The target is a bacterial xylose isomerase-like TIM barrel domain-containing protein.

Target sequence: MRSTRELCAYAKEKGDMPICCEVFDYDIDKKALIGPAHLAARYAKTIREEFDNFGLMVDLSHIPMIHETIEESILPVKEYIIHAHMGNTVIKSPECEAYGDNHPRFGFPNSENDVPELARYLRLLLTIGFLNEKTRPIVSFEVKPWKDEWPEAVIANAKRTLNLAWELV

Starting nanobody (VHH), numbered sequentially rather than by an antibody scheme: EVQLVESGGGVVQPGGSLRLSCVASRIIESIEAMAWYRQTPGNQRDWLATIEIDWPDFYADSVKGRFTVSRDNAKNTVYLQMNSLRPEDTALYYCRDKERNYWGQGTLVTVSS

Predicted structure:
């Protein structure tokens, strides 16, 4: 808490720069302090009472890792979201090399996220007003190749998944 | 050992009401953050509502205005009041302790004419 306040004050002094904190898992991989949405919401509200340049980053890949549904994870923090990531995770196969916070491609075997999940995530981000034409917020992929996968193929898969997901929004 | 027990499910006509209970065992010293979910066969579990100490309640759009969560800390119990029930509300209902990741066994709600 104190360090976040110091960063927010410094960033405002240097050009009104935002400070972003990522919502992350609490029991699968990293066990971060700010994992479940209800804890992230309390943290962000406390900081926002003093600083208006603080926000949260949400990541579709982390939602399964914190054992929440998409709506369950996003609605409590909707007012604080300033960045969003799109990605995937494996949480049901601990023996998998891509298990946890390792960002496999969409549709990776035994993974959590593909076109339907991305579509649900994007639809919700639109509904809460994060995605809009006025602010044009940043939404980024976080995926990487595993084993012999080609980086170009992983990127192409991510773009195809996004295009298909938008058709369902 | 069972840490959470749901009850209050049953058969009700459309438009009716039910109140579900989720009783936490004494191993759970206090209920800090609890959520309700439901599941139909062959589908993923749907989140319905979250209740936590000293914080606003949150609801899925599908139940907002019809369902209400509440708590009785003396009884270590969380409730889901379900009003204006519809046939699509038919499901197995679960509670979950979000702090400890405990799940109940579920209670069945059937809404049919």
């Amino acid at each position: 808490m104190r360090s976040t306040r110091e960063l927010c004050a410094y960033a405002k002094e240097k050009g009104d720069m935002p400070i972003c904190c990522e919502v992350f898992d609490y029991d699968i991989d990293k066990k971060a302090l700010i994992g479940p949405a209800h804890l992230a919401a309390r943290y962000a509200k406390t900081i926002r009472e003093e600083f208006d340049n603080f926000g949260l980053m949400v990541d579709l890949s982390h939602i399964p890792m914190i054992h929440e549904t998409i709506e369950e994870s996003i609605l409590p923090v909707k007012e604080y979201i300033i960045h969003a990531h799109m990605g995937n995770t494996v949480i049901k196969s601990p023996e998998c090399e891509a298990y946890g916070d390792n960002h496999p491609r969409f549709g990776f075997p035994n993974s959590e996220n593909d076109v339907p999940e991305l579509a649900r995530y994007l639809r919700l981000l639109l509904t809460i007003g994060f995605l809009n034409e006025k602010t044009r917020p940043i939404v980024s992929f976080e995926v990487k190749p595993w084993k012999d996968e080609w980086p170009e193929a992983v990127i192409a898969n991510a773009k195809r998944t996004l295009n298909l997901a938008w058709e369902l929004v | 050992e069972v840490q959470l027990v749901e009850s209050g499910g049953g058969v009700v006509q459309p438009g009716g009401s039910l109140r579900l209970s989720c009783v936490a065992s004494r191993i759970i010293e206090s209920i800090e953050a609890m959520a309700w979910y439901r599941q139909t066969p062959g589908n993923q579990r749907d989140w319905l509502a979250t209740i936590e100490i000293d914080w606003p309640d949150f609801y899925a759009d599908s139940v907002k205005g019809r369902f209400t969560v509440s708590r009785d800390n003396a009884k270590n119990t969380v409730y889901l009041q379900m009003n204006s029930l519809r046939p699509e509300d038919t499901a197995l209902y679960y509670c979950r302790d979000k702090e400890r990741n405990y799940w109940g066994q579920g209670t069945l709600v059937t809404v049919s004419s």

All structures and effects described here are predictions from computer models, and none has been checked at the bench.

The first mutant combines Ile28Thr in CDR1 with Glu52Leu in CDR2. In the starting binder, Ile28 has no stable contact with the target, while Glu52 rests against the target's His38 and forms a salt bridge with its Arg42. Predicted affinity for the target improves after the two substitutions. Thr28 makes no lasting contact either, and Leu52 keeps the His38 contact but gives up the salt bridge. A nonpolar side chain may suit the histidine ring better than a carboxylate, which is costly to strip of water, although neither substitution is tried alone. This mutant becomes the template, the best design so far, on which further substitutions are made.

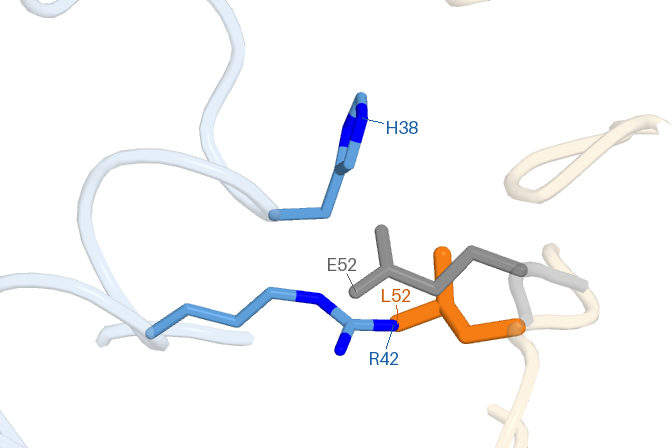
Glu52Leu beside the target's His38 and Arg42, with the old side chain in gray, the new one in orange and target residues in blue. Dashes in these pictures mark polar contacts in a single prediction; the text goes by what most predictions agree on, which may be fewer bonds.

Ala33His alters a CDR1 residue whose methyl group sits against the target's His38. The substitution likely makes the nanobody a much looser binder than the template. The model finds no convincing way to dock it, so there are no new contacts to read. A bulky, polar imidazole probably does not fit the space next to His38, and the template keeps Ala33.

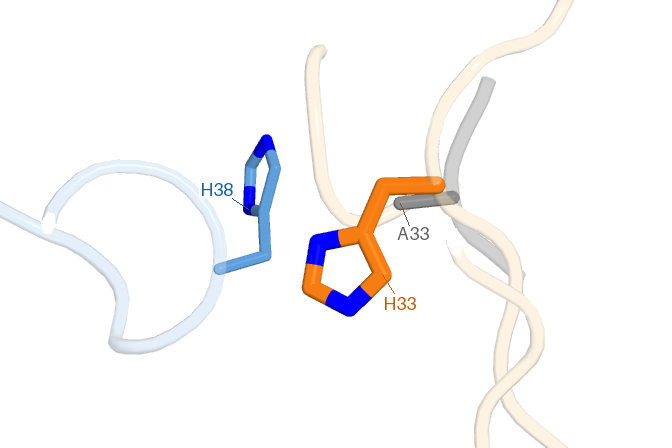
Ala33His and the target's His38.

Phe58Arg replaces a CDR2 ring that lies against Pro76, in a loop of the target. In this binder, the substitution is predicted to reduce binding sharply, and no reliable complex emerges. Aromatic rings pair well with proline, and a flexible, charged side chain is presumably a poor stand-in on this nonpolar patch. Phe58 stays.

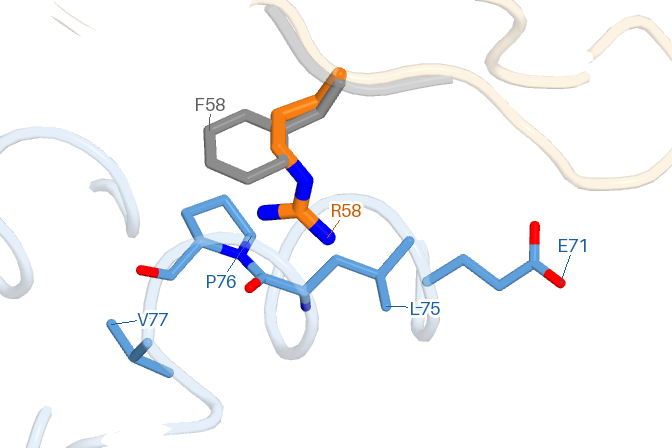
Phe58Arg, overlaid on the template's binding position, with the target's Glu71, Leu75, Pro76 and Val77.

Lys98Glu reverses a charge in CDR3, where the lysine touches the target's His38 and forms salt bridges with its Glu68 and Glu72. Grafting it onto the template greatly loosens the modelled grip on the target, and the mutant cannot be placed with any confidence. The likely cause is that a carboxylate both forfeits the salt bridges and repels the target's glutamates. The substitution is dropped.

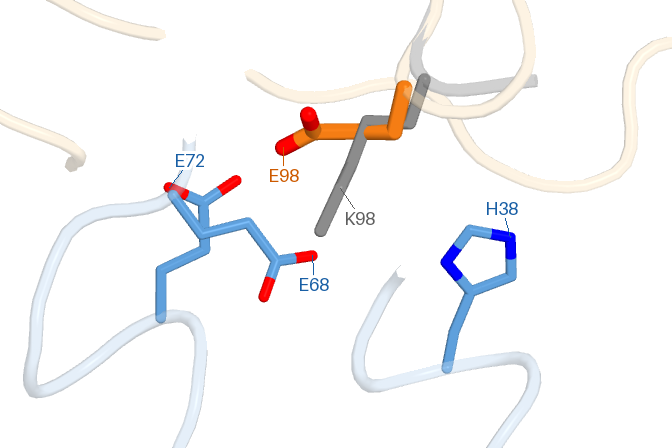
Lys98Glu, superimposed on the template's binding position, with the target's His38, Glu68 and Glu72.

Pro56Glu changes a CDR2 residue that makes no consistent contact with the target. Computed affinity rises after this substitution. Glu56 forms a salt bridge with Lys45 on a target helix, while the backbone hydrogen bond from the binder's Ile53 to the target's Arg42 disappears. An acidic side chain plausibly complements this basic stretch of helix, and removing the proline may also let the loop settle differently. Glu56 joins Thr28 and Leu52 in the template.

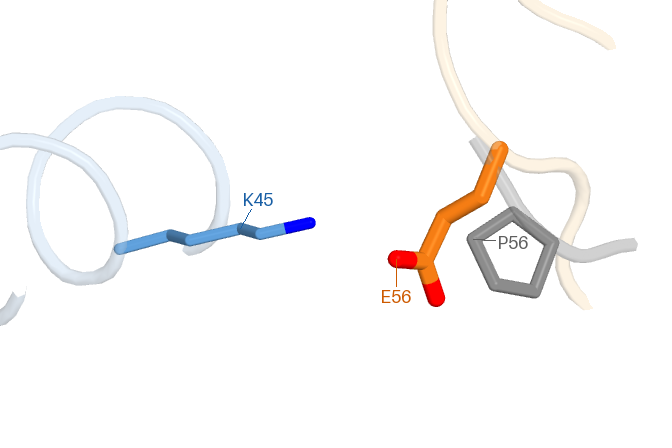
Pro56Glu and the target's Lys45.

Next door in CDR2, Trp55Pro replaces an indole that lies across the target's Arg42 and Lys45. This likely makes a looser binder than the template. Pro55 has no steady hold on the target and the nanobody shifts, losing the bridge from its Glu56 to Lys45 and gaining one from its Glu32 to Arg42. An aromatic face can cover the long aliphatic stems of arginine and lysine, whereas proline is probably too short and may also distort the loop. The template retains Trp55.

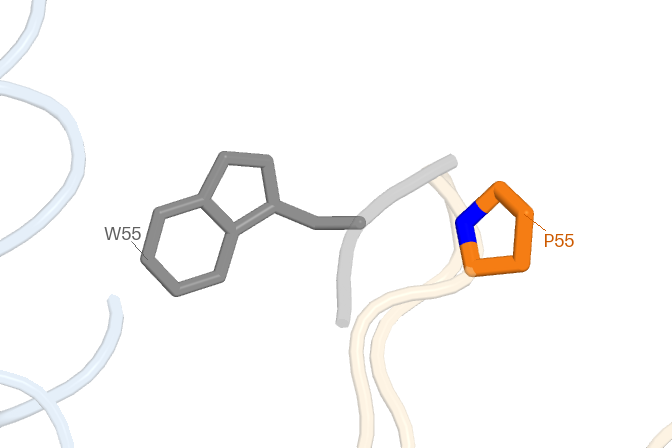
Trp55Pro, with the earlier binder overlaid on the mutant's binding position and no target residue near enough to show.

Phe58Val in CDR2 is paired with Arg96Tyr in CDR3. In the current template, Phe58 touches the target's His38 and Pro76, while Arg96 donates a hydrogen bond to the backbone of the target's His67 and forms a salt bridge with its Glu72. Together the substitutions are expected to reduce binding severely, and the model offers no trustworthy complex. Valine has less reach than phenylalanine, and tyrosine has no positive charge to offer Glu72. Either loss could be responsible, and neither substitution is kept.

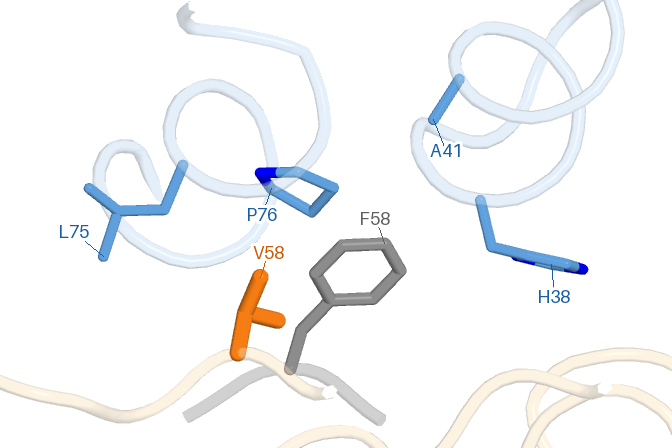
Phe58Val with the target's His38, Ala41, Leu75 and Pro76.

Glu56Gln exchanges the carboxylate that pairs with the target's Lys45 for an amide of similar size. Introducing it into the template loosens the predicted grip considerably. Gln56 finds no stable partner, and the neighboring Trp55 comes away from the target's Arg42 and Lys45. The binder's Glu32 gains a salt bridge to Arg42, but its Asp61 ends up near the like-charged Glu71 of the target. Because the side chain's shape hardly changes, the negative charge appears to be what matters, perhaps by helping to hold CDR2 against the helix. Glu56 remains.

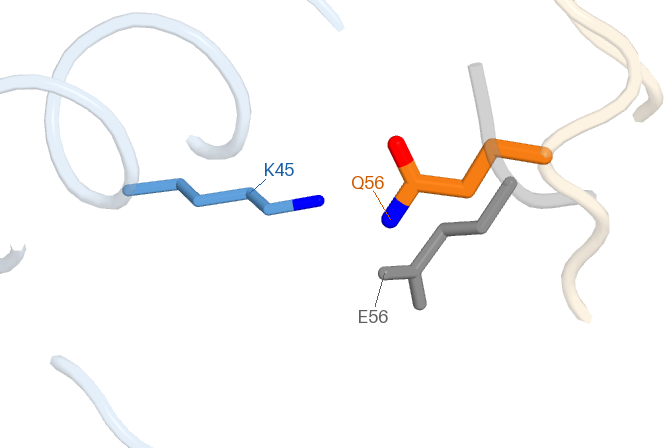
Glu56Gln and the target's Lys45.

Leu52Asn and Glu56Pro come together in CDR2, where Leu52 leans on the target's His38 and Glu56 pairs with its Lys45. Modelled affinity after the two substitutions is much lower. Asn52 only grazes His38, the restored Pro56 makes no lasting contact, and the binder's Lys98 also loses touch with His38. A salt bridge from the binder's Glu32 to Arg42 and a contact from its Phe58 to Leu75 appear, but evidently do not compensate. Reverting position 56 undoes an earlier gain, so the cost of a polar residue at 52 cannot be separated out. The template is unchanged.

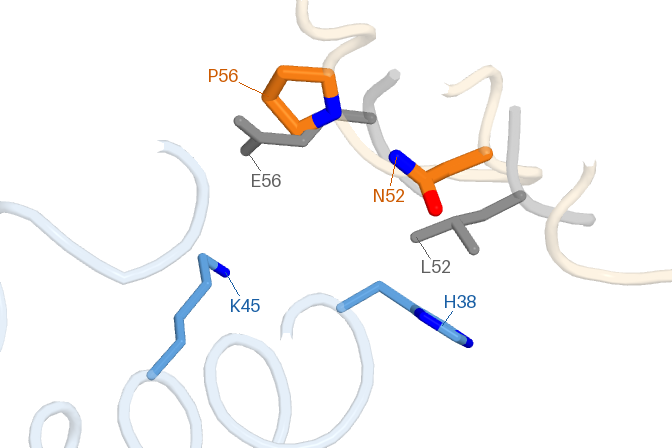
Leu52Asn and Glu56Pro with the target's His38 and Lys45.

Phe58Lys puts an amine-tipped chain in place of the CDR2 ring that contacts the target's His38 and Pro76. It likely makes a far looser binder than the template, and no credible binding arrangement is found. The result echoes Phe58Arg and suggests that this site needs a broad nonpolar surface, which a long cationic chain cannot supply. Phe58 is retained.

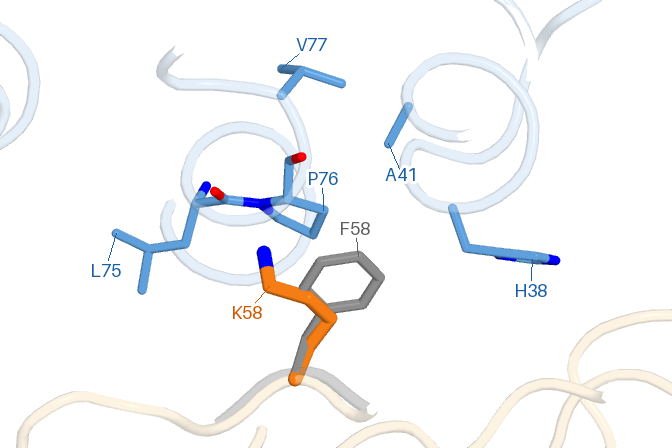
Phe58Lys, laid over the template's binding position, with the target's His38, Ala41, Leu75, Pro76 and Val77.

Lys98Leu makes nonpolar the CDR3 residue that touches the target's His38 and bridges to its Glu68 and Glu72. In this binder, the substitution reduces predicted binding. Leu98 still meets His38, but the salt bridges are gone and the nanobody moves, so that its Arg96 loses both His67 and Glu72. The binder's Glu56 swaps the target's Lys45 for Lys78, its Phe58 reaches Leu75, and its Asp61 gains a backbone hydrogen bond with Glu71. Taken with Lys98Glu, this suggests that the positive charge anchors CDR3 on the acidic patch, and that removing it costs less than reversing it. Lys98 stays.

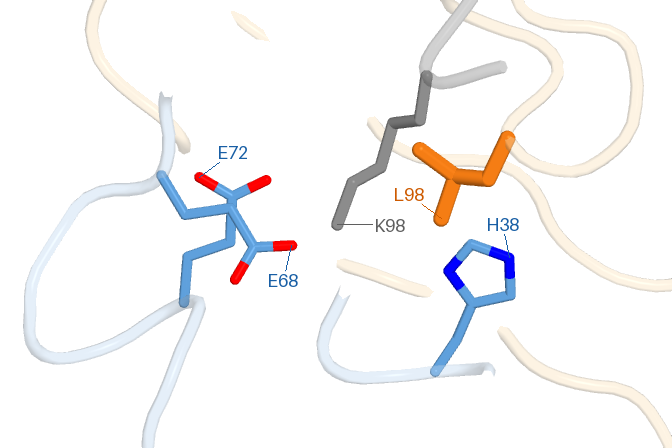
Lys98Leu with the target's His38, Glu68 and Glu72.

Trp55Tyr places a smaller, hydroxyl-bearing ring in CDR2, where the indole covers the target's Arg42 and Lys45. Grafted onto the template, it loosens the computed grip. Tyr55 touches the same target residues, and the binder regains the Ile53 backbone hydrogen bond to Arg42 while losing the Glu56 bridge to Lys45. These contacts do not clearly explain the decline, though the hydroxyl may be poorly accommodated. The substitution is not carried forward.

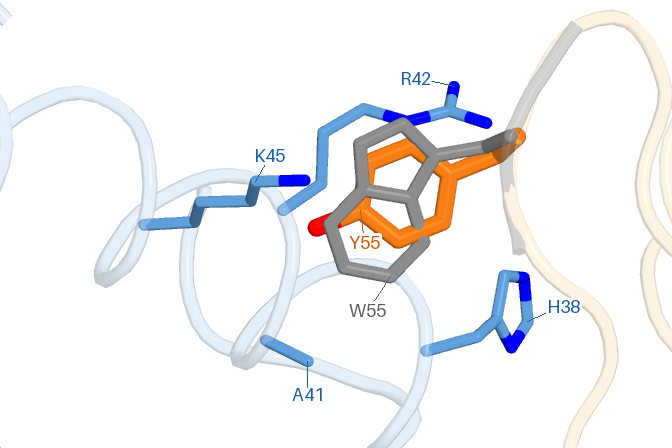
Trp55Tyr with the target's His38, Ala41, Arg42 and Lys45.

Trp55Phe places a smaller, purely hydrocarbon ring at the same CDR2 site, again replacing the indole over the target's Arg42 and Lys45. Predicted affinity improves after this substitution. Phe55 keeps those contacts and also reaches the target's Ala41. The Ile53 hydrogen bond returns and the Glu56 salt bridge is lost, just as with tyrosine, so that exchange cannot account for the opposite outcomes. More likely, a compact ring without a polar group nestles closer to the helix around Ala41. Phe55 enters the template.

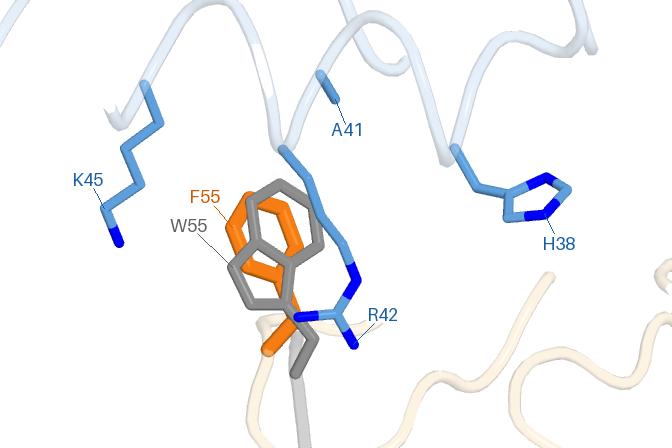
Trp55Phe with the target's His38, Ala41, Arg42 and Lys45.

Ala33Val in CDR1 is combined with Asn101Asp in CDR3. Ala33 abuts the target's His38, and Asn101 has no regular contact with the target. The pair likely makes the binder neither appreciably tighter nor looser than the template. Val33 stays against His38 and Asp101 remains unengaged, while the binder's Glu56 recovers its bridge to Lys45 and its Phe58 touches Ala41. The added contacts bring no clear benefit, and the template is left as it is.

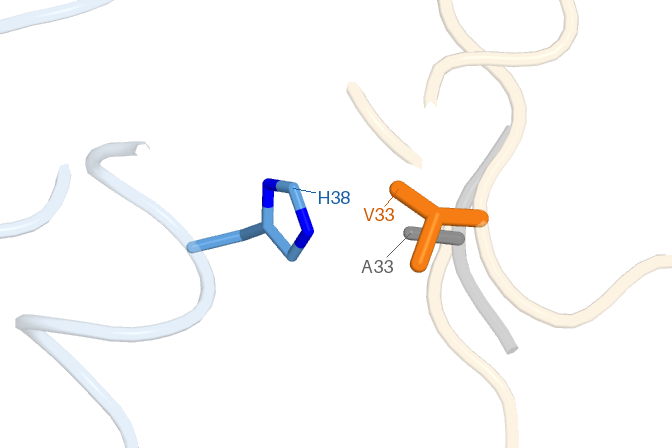
Ala33Val, from the double mutant, and the target's His38.

Phe55Asp in CDR2 is combined with Lys98Leu in CDR3. Phe55 covers the target's Ala41, Arg42 and Lys45, while Lys98 touches its His38 and pairs with its Glu68 and Glu72. In this binder, the substitutions are predicted to reduce binding drastically, leaving no dependable model of the complex. Lys98Leu alone did less harm in the previous template, which suggests that Asp55 adds to the damage. Even beside basic residues, a short carboxylate probably cannot replace the ring's nonpolar surface. Both are discarded.

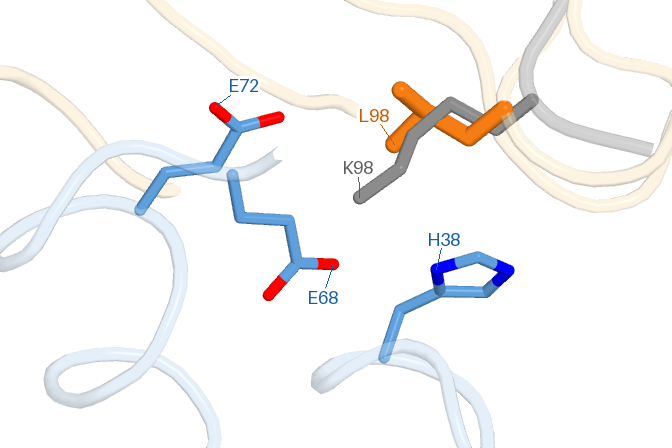
Lys98Leu, from the double mutant, with the target's His38, Glu68 and Glu72.

Ala33Val on its own enlarges the CDR1 side chain that sits against the target's His38. Adding it to the template leaves the modelled grip essentially unchanged. Val33 keeps that contact, the binder's Glu56 again bridges to Lys45, and its Phe58 gains contacts with His38 and Ala41. The site seems to tolerate a small branched residue, unlike histidine, without rewarding it, and by comparison Asn101Asp also looks neutral. The template keeps Ala33.

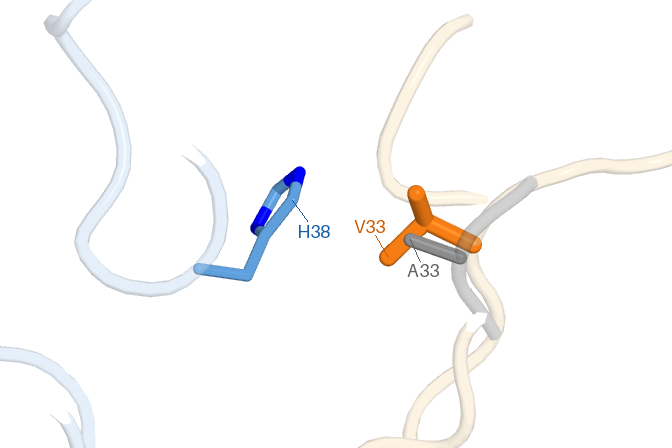
Ala33Val, as a single substitution, and the target's His38.

The best design overall is the template carrying Ile28Thr, Glu52Leu, Trp55Phe and Pro56Glu. It is predicted to bind far better than the starting nanobody, although confidence in its modelled interface is only moderate.

Final sequence: EVQLVESGGGVVQPGGSLRLSCVASRITESIEAMAWYRQTPGNQRDWLATILIDFEDFYADSVKGRFTVSRDNAKNTVYLQMNSLRPEDTALYYCRDKERNYWGQGTLVTVSS

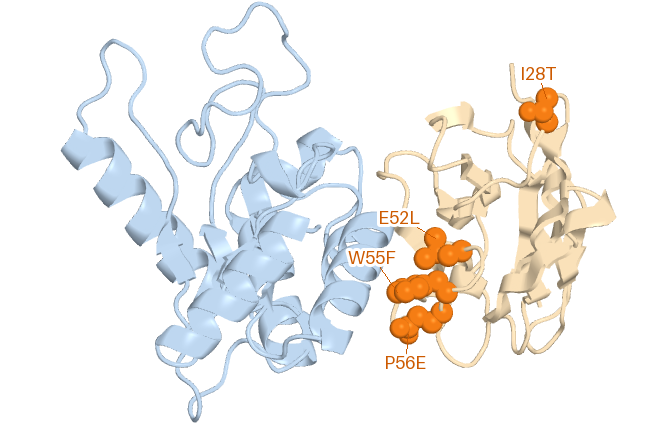
The whole final complex, with the target in pale blue, the binder in pale orange and the side chains that differ from the start as orange spheres.

Against this target, the predictions favor a binder that offers positive charge to the acidic patch at Glu68 and Glu72. The binder's Lys98 does this, supported by Arg96, which is only ever changed alongside another residue. In the framework, Tyr37 hydrogen-bonds to the target's Glu72, and Trp47 lies over its Thr69, Glu71, Glu72 and Leu75, though neither binder residue is varied.

Along the target helix bearing His38, Ala41, Arg42 and Lys45, the predictions favor nonpolar contact flanked by acidic residues. That means alanine or valine at binder position 33, probably leucine at 52, and phenylalanine ahead of tryptophan or tyrosine at 55. Glutamate is preferred at 56, even though its bridge to Lys45 comes and goes and is absent from the final model, where the binder's Glu32 pairs with Arg42 and its Ile53 backbone hydrogen-bonds to the same residue. Phe58 is best left in place against the target's Pro76.

The models argue against histidine at binder position 33, proline and probably aspartate at 55, glutamine at 56, a basic residue at 58, and loss or reversal of the positive charge at 98.